The nanobody covers a mixed surface on a PadR-like family transcriptional regulator from Mycoplasmatota. Part of the site is helical, with tyrosines set among aliphatic and charged side chains, and the rest consists of strands and loops carrying leucine, prolines and further charges.

Target sequence: MSTQLKKGVLEMVVLNKIAQRDTYGYDIYQEISSNMAISESTIYPILRKLTKEGLCETYLRESSEGPPRKYFKITRQGKRRIEVLRVDWTKFQRVVNLMIRSDRYE

Starting nanobody: QVQLVESGGGLVQPGGSLRLSCAASGFTFSEYTMTWVRQAPGKGPEWIAVITDKDETLRTDSTKGRFTISRDNAKNTLYLQMTSLKPEDTALYYCAKLTDIRGTIEYRGPGTQVTVSS

Computed backbone of the complex, before any changes:
Amino acid sequence: MSTQLKKGVLEMVVLNKIAQRDTYGYDIYQEISSNMAISESTIYPILRKLTKEGLCETYLRESSEGPPRKYFKITRQGKRRIEVLRVDWTKFQRVVNLMIRSDRYE
Amino acid sequence: QVQLVESGGGLVQPGGSLRLSCAASGFTFSEYTMTWVRQAPGKGPEWIAVITDKDETLRTDSTKGRFTISRDNAKNTLYLQMTSLKPEDTALYYCAKLTDIRGTIEYRGPGTQVTVSS
């Protein structure tokens, strides 16, 4: 998957993680990186973009070690966006799967 | 280059006040979470207060509300107002720029010494 295609899909995945619960930024990276090869430097611009677009907002929470951690919370606009993104993804991946299934129908 | 330079430390009697300053350069100051950290002799670093790019602040309970962090983005300067100082506040105080995702120290200054003694 090209870097540009992966980045767009990662935005949906990151927003979906935040929609499930308020999340510490590093935990988002850890959860995603356990399932696909990505770096912290890939996740950081996505989080900044989602916040600038008003799809999530941030707050600080105390940590037992070191400075307080930045948590991401989904906004109402973000909840609406992730619902649209899920529908669009479902349609897109279904079409792609049909088109690349060359063994039976094409 | 990122540069952080603290000032305002010194010798002060118990109950006194100090205002620490941190002049920042080499990065877009207003976009980053900043923190004050102190390190007393024989102890590890202790975070004191943080301030985000949205001016949200949080401070450690150990200072019992006596220390207030603030920033002036027009002057690229971070502040720590300390009041009711106690001997246990004696430490090297430094400011730091935090990473966005982990919230760990990326760059720090050399620090300014605060000594609280009668």

Numbering is sequential along each chain rather than by an antibody scheme. All structures and outcomes here are computed, not measured. Each candidate is built on the current lead and ranked against it, beginning with the starting nanobody.

## Candidate 1: E56M and I101R

With E56M in CDR2 and I101R in CDR3 in place, predicted binding falls. The pair removes an acid from one binder loop and adds a positive charge to the other. Neither the start nor this candidate is placed reliably on the target, so contacts cannot explain the difference.

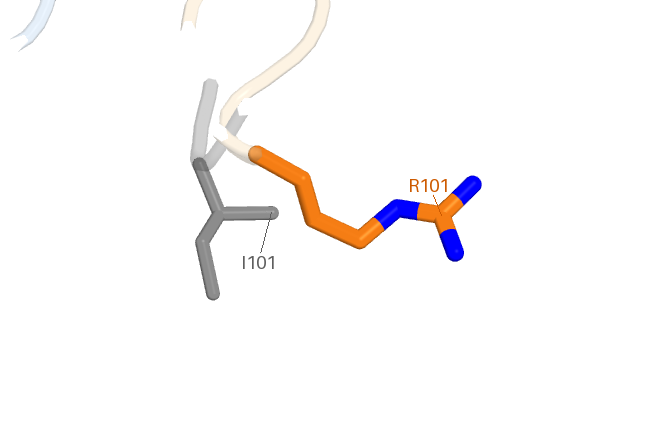
I101R, with the old binder laid onto the new pose, the old side chain gray and the new one orange; target residues, blue in close-ups, are too distant to be drawn here. Only one of the repeated predictions is pictured each time, with dashes for its possible hydrogen bonds; the text follows the consensus of the predictions, so the two can differ.

## Candidate 2: Y32W and E56F

With Y32W in CDR1 and E56F in CDR2, the modelled nanobody appears to bind less tightly. Both substitutions add aromatic bulk, but without a dependable pose we cannot say what the rings meet.

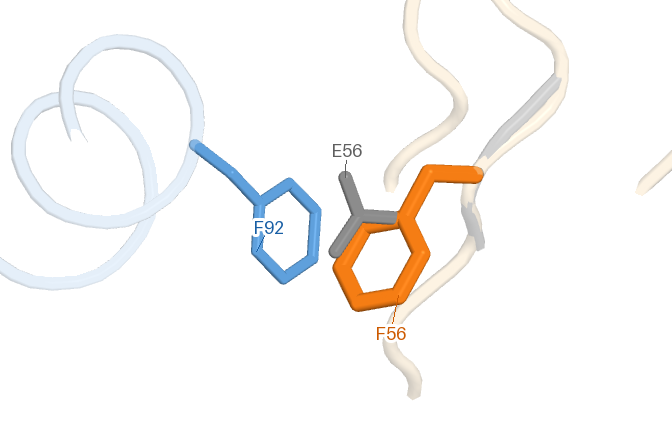
E56F and target F92, with the old binder laid onto the new pose.

## Candidate 3: E56W

If E56W were made alone, binding would probably be compromised, according to the prediction. An indole replaces the CDR2 carboxylate, and the docking remains too uncertain to interpret.

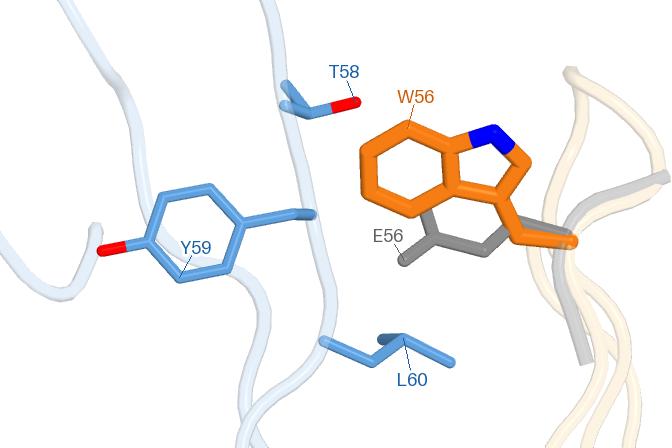
E56W with target T58, Y59 and L60.

## Candidate 4: V50D and T52Q

The candidate carrying V50D and T52Q has lower predicted affinity than the current lead. CDR2 trades small, branched side chains for an acid and a longer amide. Again, there are no trustworthy contacts to compare.

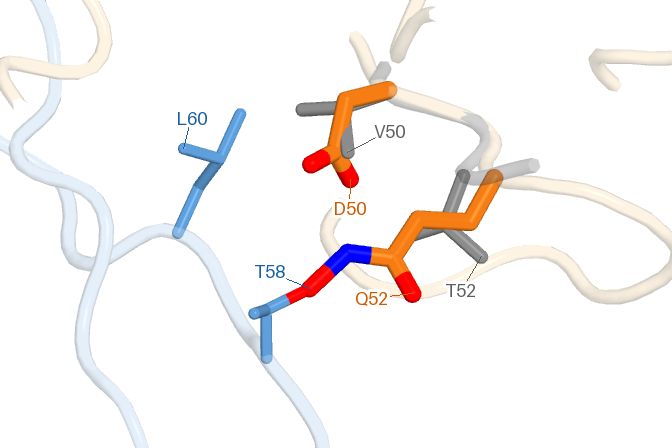
V50D and T52Q with target T58 and L60, the old binder overlaid on the new pose.

## Candidate 5: R102E

With R102E in place, computed binding drops. This reverses a charge in CDR3, but the pose is unsettled with either residue, so the cause stays open. The starting nanobody is still the current lead.

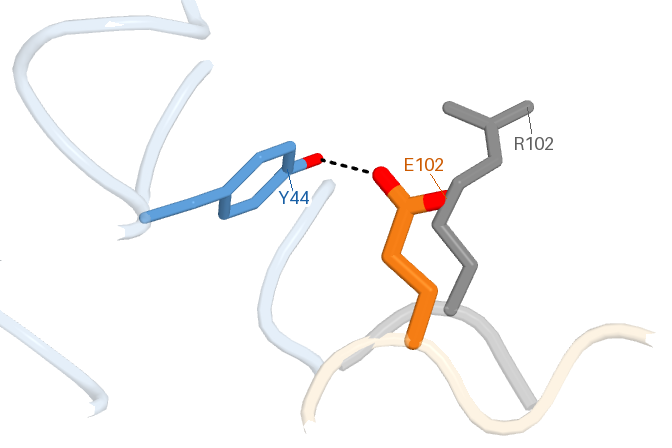
R102E and target Y44, with the old binder superposed on the new pose.

## Candidate 6: D100Q

With D100Q, the nanobody appears to bind far more tightly in the prediction. There is now a credible pose, in which Q100 of CDR3 lies against the helical target residue Y44 and hydrogen-bonds to it. A longer, neutral amide plausibly suits that ring better than aspartate, whose charge is costly to shield from water. This candidate becomes the current lead.

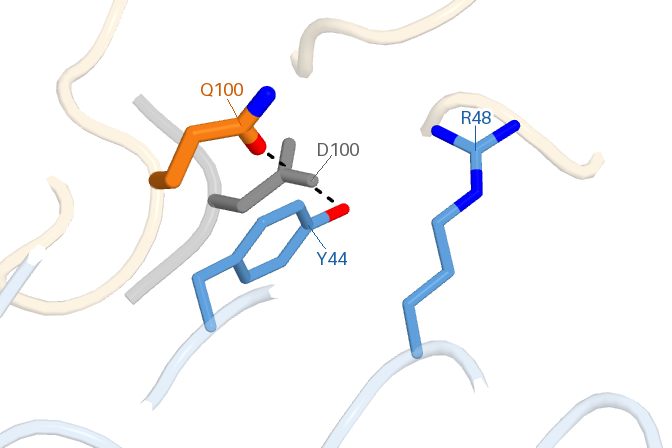
D100Q with target Y44 and R48.

## Candidate 7: E56L and R102V

If E56L and R102V were made, binding would be expected to suffer severely. In the current lead, binder E56 rests on the target strand at Y59 and L60 and hydrogen-bonds to the L60 backbone. Binder R102 lies against target Y26 and hydrogen-bonds to it, and also has a backbone hydrogen bond with target Y24. The candidate has no reliable pose, and this comparison cannot divide the blame between the substitutions.

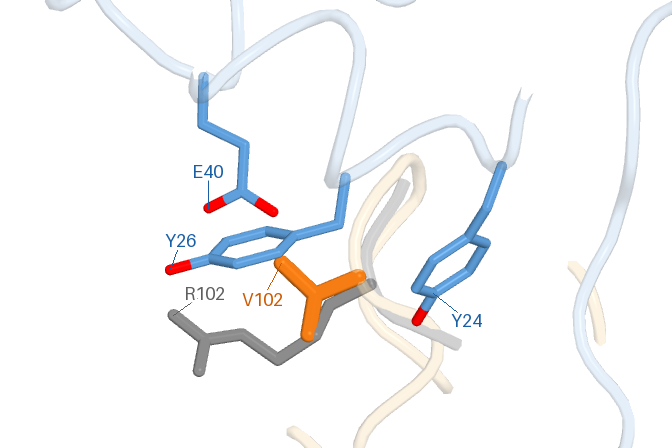
R102V with target Y24, Y26 and E40.

## Candidate 8: L58V

The L58V candidate has lower predicted affinity than the current lead. Valine at this CDR2 position still touches target L60 and P68, as leucine does, but nearby binder E56 loses its hold on target Y59 and L60. The shorter side chain may change how the loop seats on this nonpolar patch.

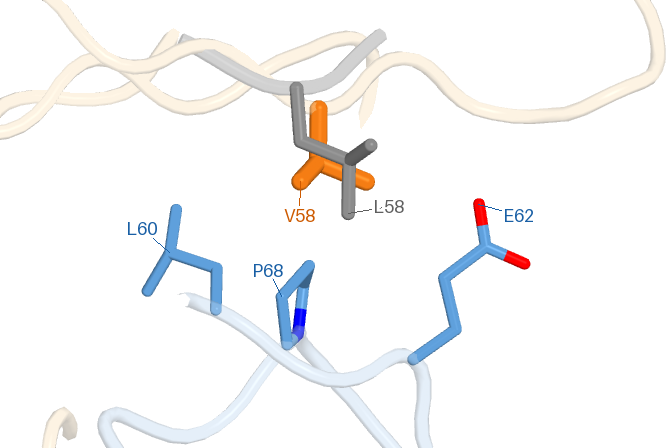
L58V with target L60, E62 and P68.

## Candidate 9: E31W and L58I

With E31W and L58I in place, predicted binding falls sharply. Tryptophan cannot make the salt bridge that E31 of CDR1 forms with target R48, and isoleucine moves the branch point of the side chain covering target L60 and P68. Either could contribute, and the new complex is too uncertain to tell us more.

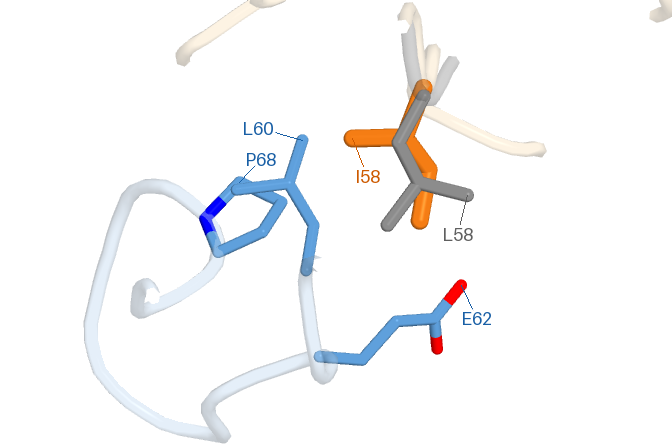
L58I with target L60, E62 and P68.

## Candidate 10: T52W and R102L

With T52W and R102L, the modelled nanobody appears to bind far less tightly. Binder T52 sits against target L60, where an indole may not fit, while leucine at binder position 102 cannot supply arginine's side-chain hydrogen bond to target Y26. No convincing pose remains, and neither effect is isolated.

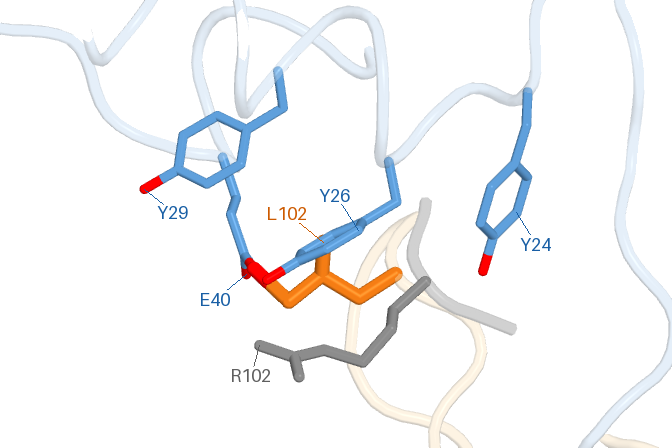
R102L with target Y24, Y26, Y29 and E40.

## Candidate 11: E31P

If E31P were made, the prediction is that binding would be compromised. The salt bridge to target R48 disappears, and the proline only grazes target Y44. Losing the acidic partner for R48 is a likely reason, although proline may also constrain CDR1. The current lead still carries D100Q alone.

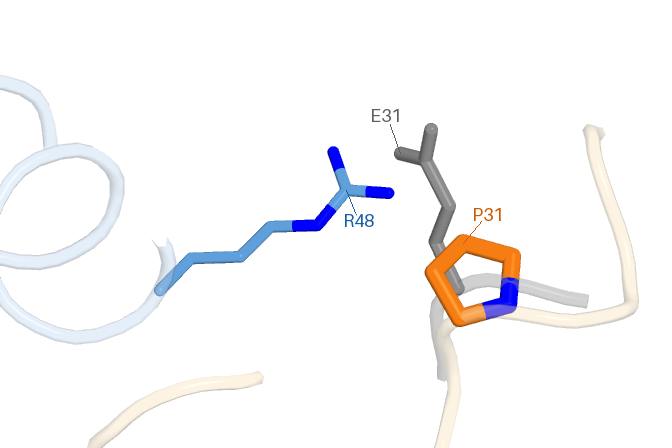
E31P with target R48.

## Candidate 12: E56I

The E56I candidate has higher predicted affinity than the current lead. Isoleucine stays against target L60 but gives up the backbone hydrogen bond there and the contact with target Y59. Elsewhere, the nanobody's framework W47 comes against target E62, and binder I101 loses touch with target E40.

Glutamate's hydrogen bond therefore seems dispensable, and a compact, branched hydrocarbon may match L60 better. Hydrophobicity alone is not a safe rule, since tryptophan at this position ranks worse on the starting background. E56I joins D100Q in the current lead.

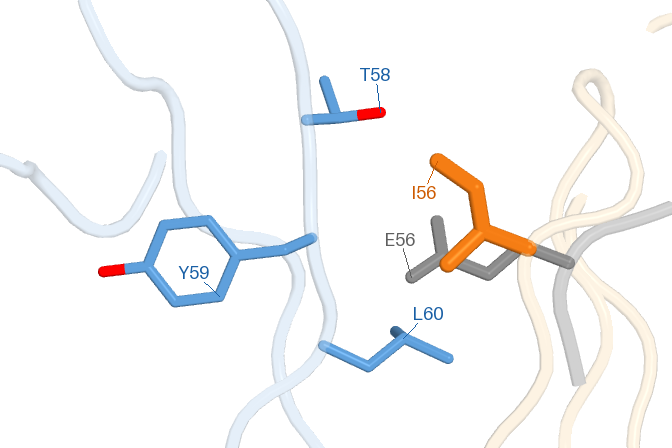
E56I with target T58, Y59 and L60.

## Candidate 13: Q100V

With Q100V in place, computed binding falls steeply. Glutamine offers target Y44 both packing and a hydrogen bond, whereas with valine the nanobody cannot be placed with confidence. Aspartate and valine are both shorter than glutamine, which suggests that reach matters here, perhaps along with a neutral polar tip.

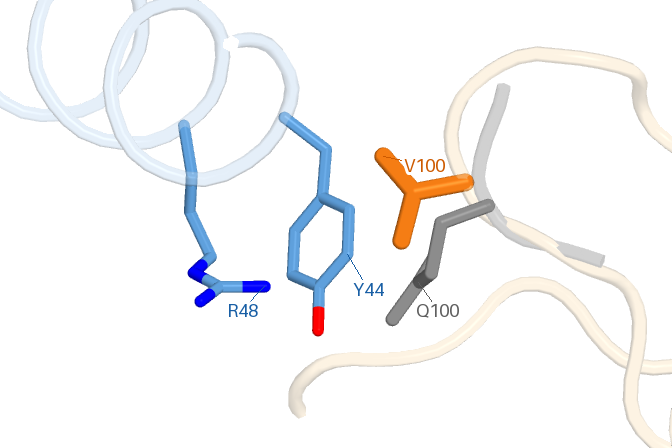
Q100V with target Y44 and R48.

## Candidate 14: R102N

With R102N, the nanobody appears to bind much less tightly in the model. Arginine's contacts with target Y24 and Y26 give way to an uncertain pose. This substitution isolates position 102, and polarity by itself seems insufficient: the long chain and guanidinium group are probably needed to engage Y26. That reading also fits the candidates with glutamate, valine or leucine here.

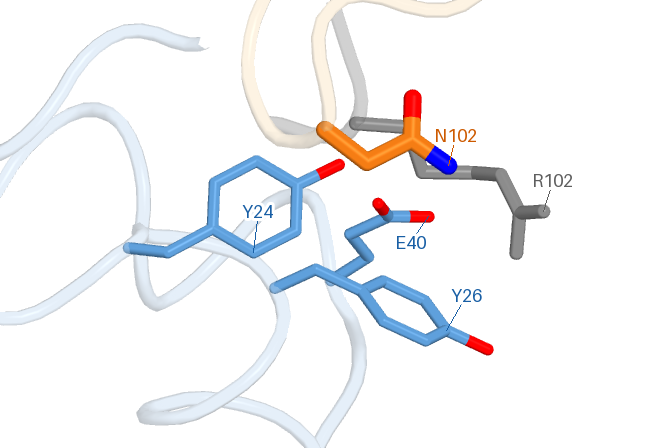
R102N with target Y24, Y26 and E40.

## Candidate 15: K54D and I101L

If K54D and I101L were made, binding would be expected to improve. K54 in CDR2 has no consistent partner, whereas D54 touches and hydrogen-bonds to target T58 and forms a salt bridge with target K70. An acid makes chemical sense beside that lysine.

In CDR3, I101 contacts target Y26, I43 and Y44. L101 keeps these, extends to target G25, Y29 and E40, and forms a main-chain hydrogen bond with the Y26 backbone, so leucine's more distant branch may fit these helices better.

Around them, binder S30 gains a backbone hydrogen bond with target R48, binder T52 meets target K70, and target Y44 now hydrogen-bonds to binder D53 instead of Q100. Neither substitution can be credited separately, and both pass into the current lead.

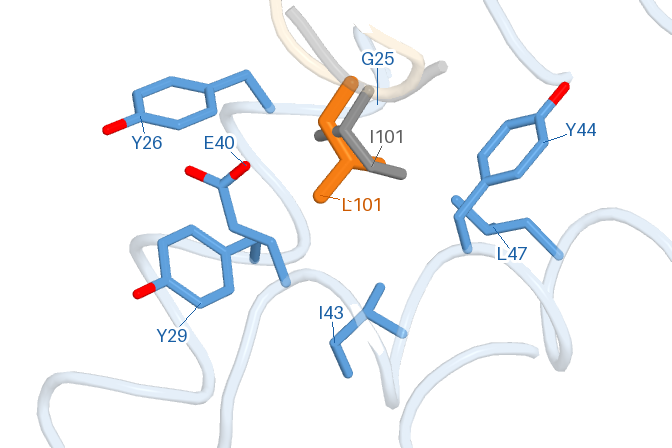
I101L with target G25, Y26, Y29, E40, I43, Y44 and L47.

## Candidate 16: E31L and D53L

The candidate carrying E31L and D53L has lower predicted affinity than the current lead. In that lead, binder E31 rests against target R48, while D53 of CDR2 forms salt bridges with target R48 and K70 and both touches and hydrogen-bonds to target Y44. The leucines merely brush Y44, and L53 also skims K70.

The binder also loses the hydrogen bonds from S30 to target R48 and from D54 to target T58, along with its T52 contact on target K70. Removing acids from beside a basic patch probably loosens the surrounding network, though the share of each substitution is unknown. Neither is kept.

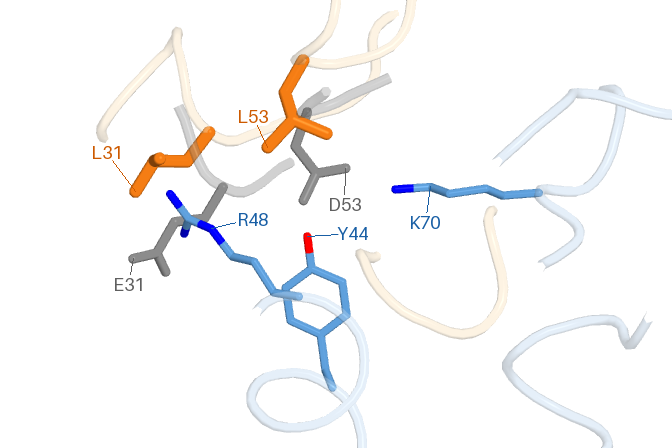
D53L and E31L with target Y44, R48 and K70.

## The overall lead and what the target favors

The best design is candidate 15, carrying K54D, E56I, D100Q and I101L. It ranks far above the start in predicted binding, and its modelled interface is moderately confident.

Final sequence: QVQLVESGGGLVQPGGSLRLSCAASGFTFSEYTMTWVRQAPGKGPEWIAVITDDDITLRTDSTKGRFTISRDNAKNTLYLQMTSLKPEDTALYYCAKLTQLRGTIEYRGPGTQVTVSS

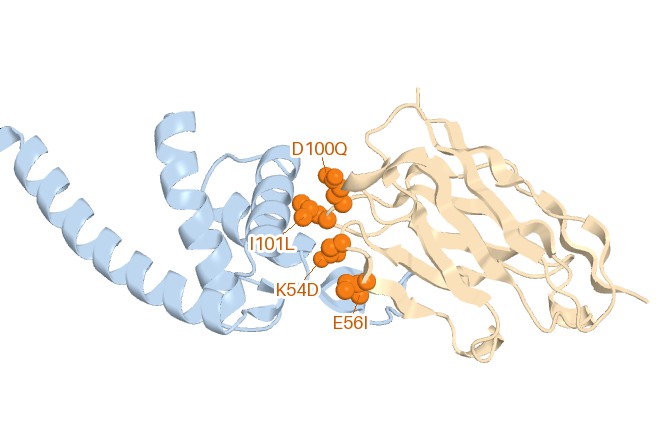
The whole final complex, with the target pale blue, the binder pale orange and the side chains that differ from the start as orange spheres.

Against the target's tyrosine-rich region, the predictions favor a CDR3 with glutamine at 100 lying on target Y44, leucine at 101 fitted among target Y26, Y29, I43 and Y44, and arginine at 102 engaging target Y24 and Y26. Single substitutions support positions 100 and 102 most directly, and shorter side chains at either are best avoided.

Facing target R48 and K70, they favor acids: binder E31, D53 and D54, although the evidence for the aspartates comes from paired substitutions. Candidates that put nonpolar residues at 31 or 53 all rank lower.

Over target L60 and P68, they favor modest, largely nonpolar side chains, with isoleucine at binder position 56 and leucine at 58 alongside the retained V50 and T52. The binder's W47 and L98 cover target P67 but are untested. In this region the predictions argue against shortening L58, and they give no support to large aromatics at 52 or 56.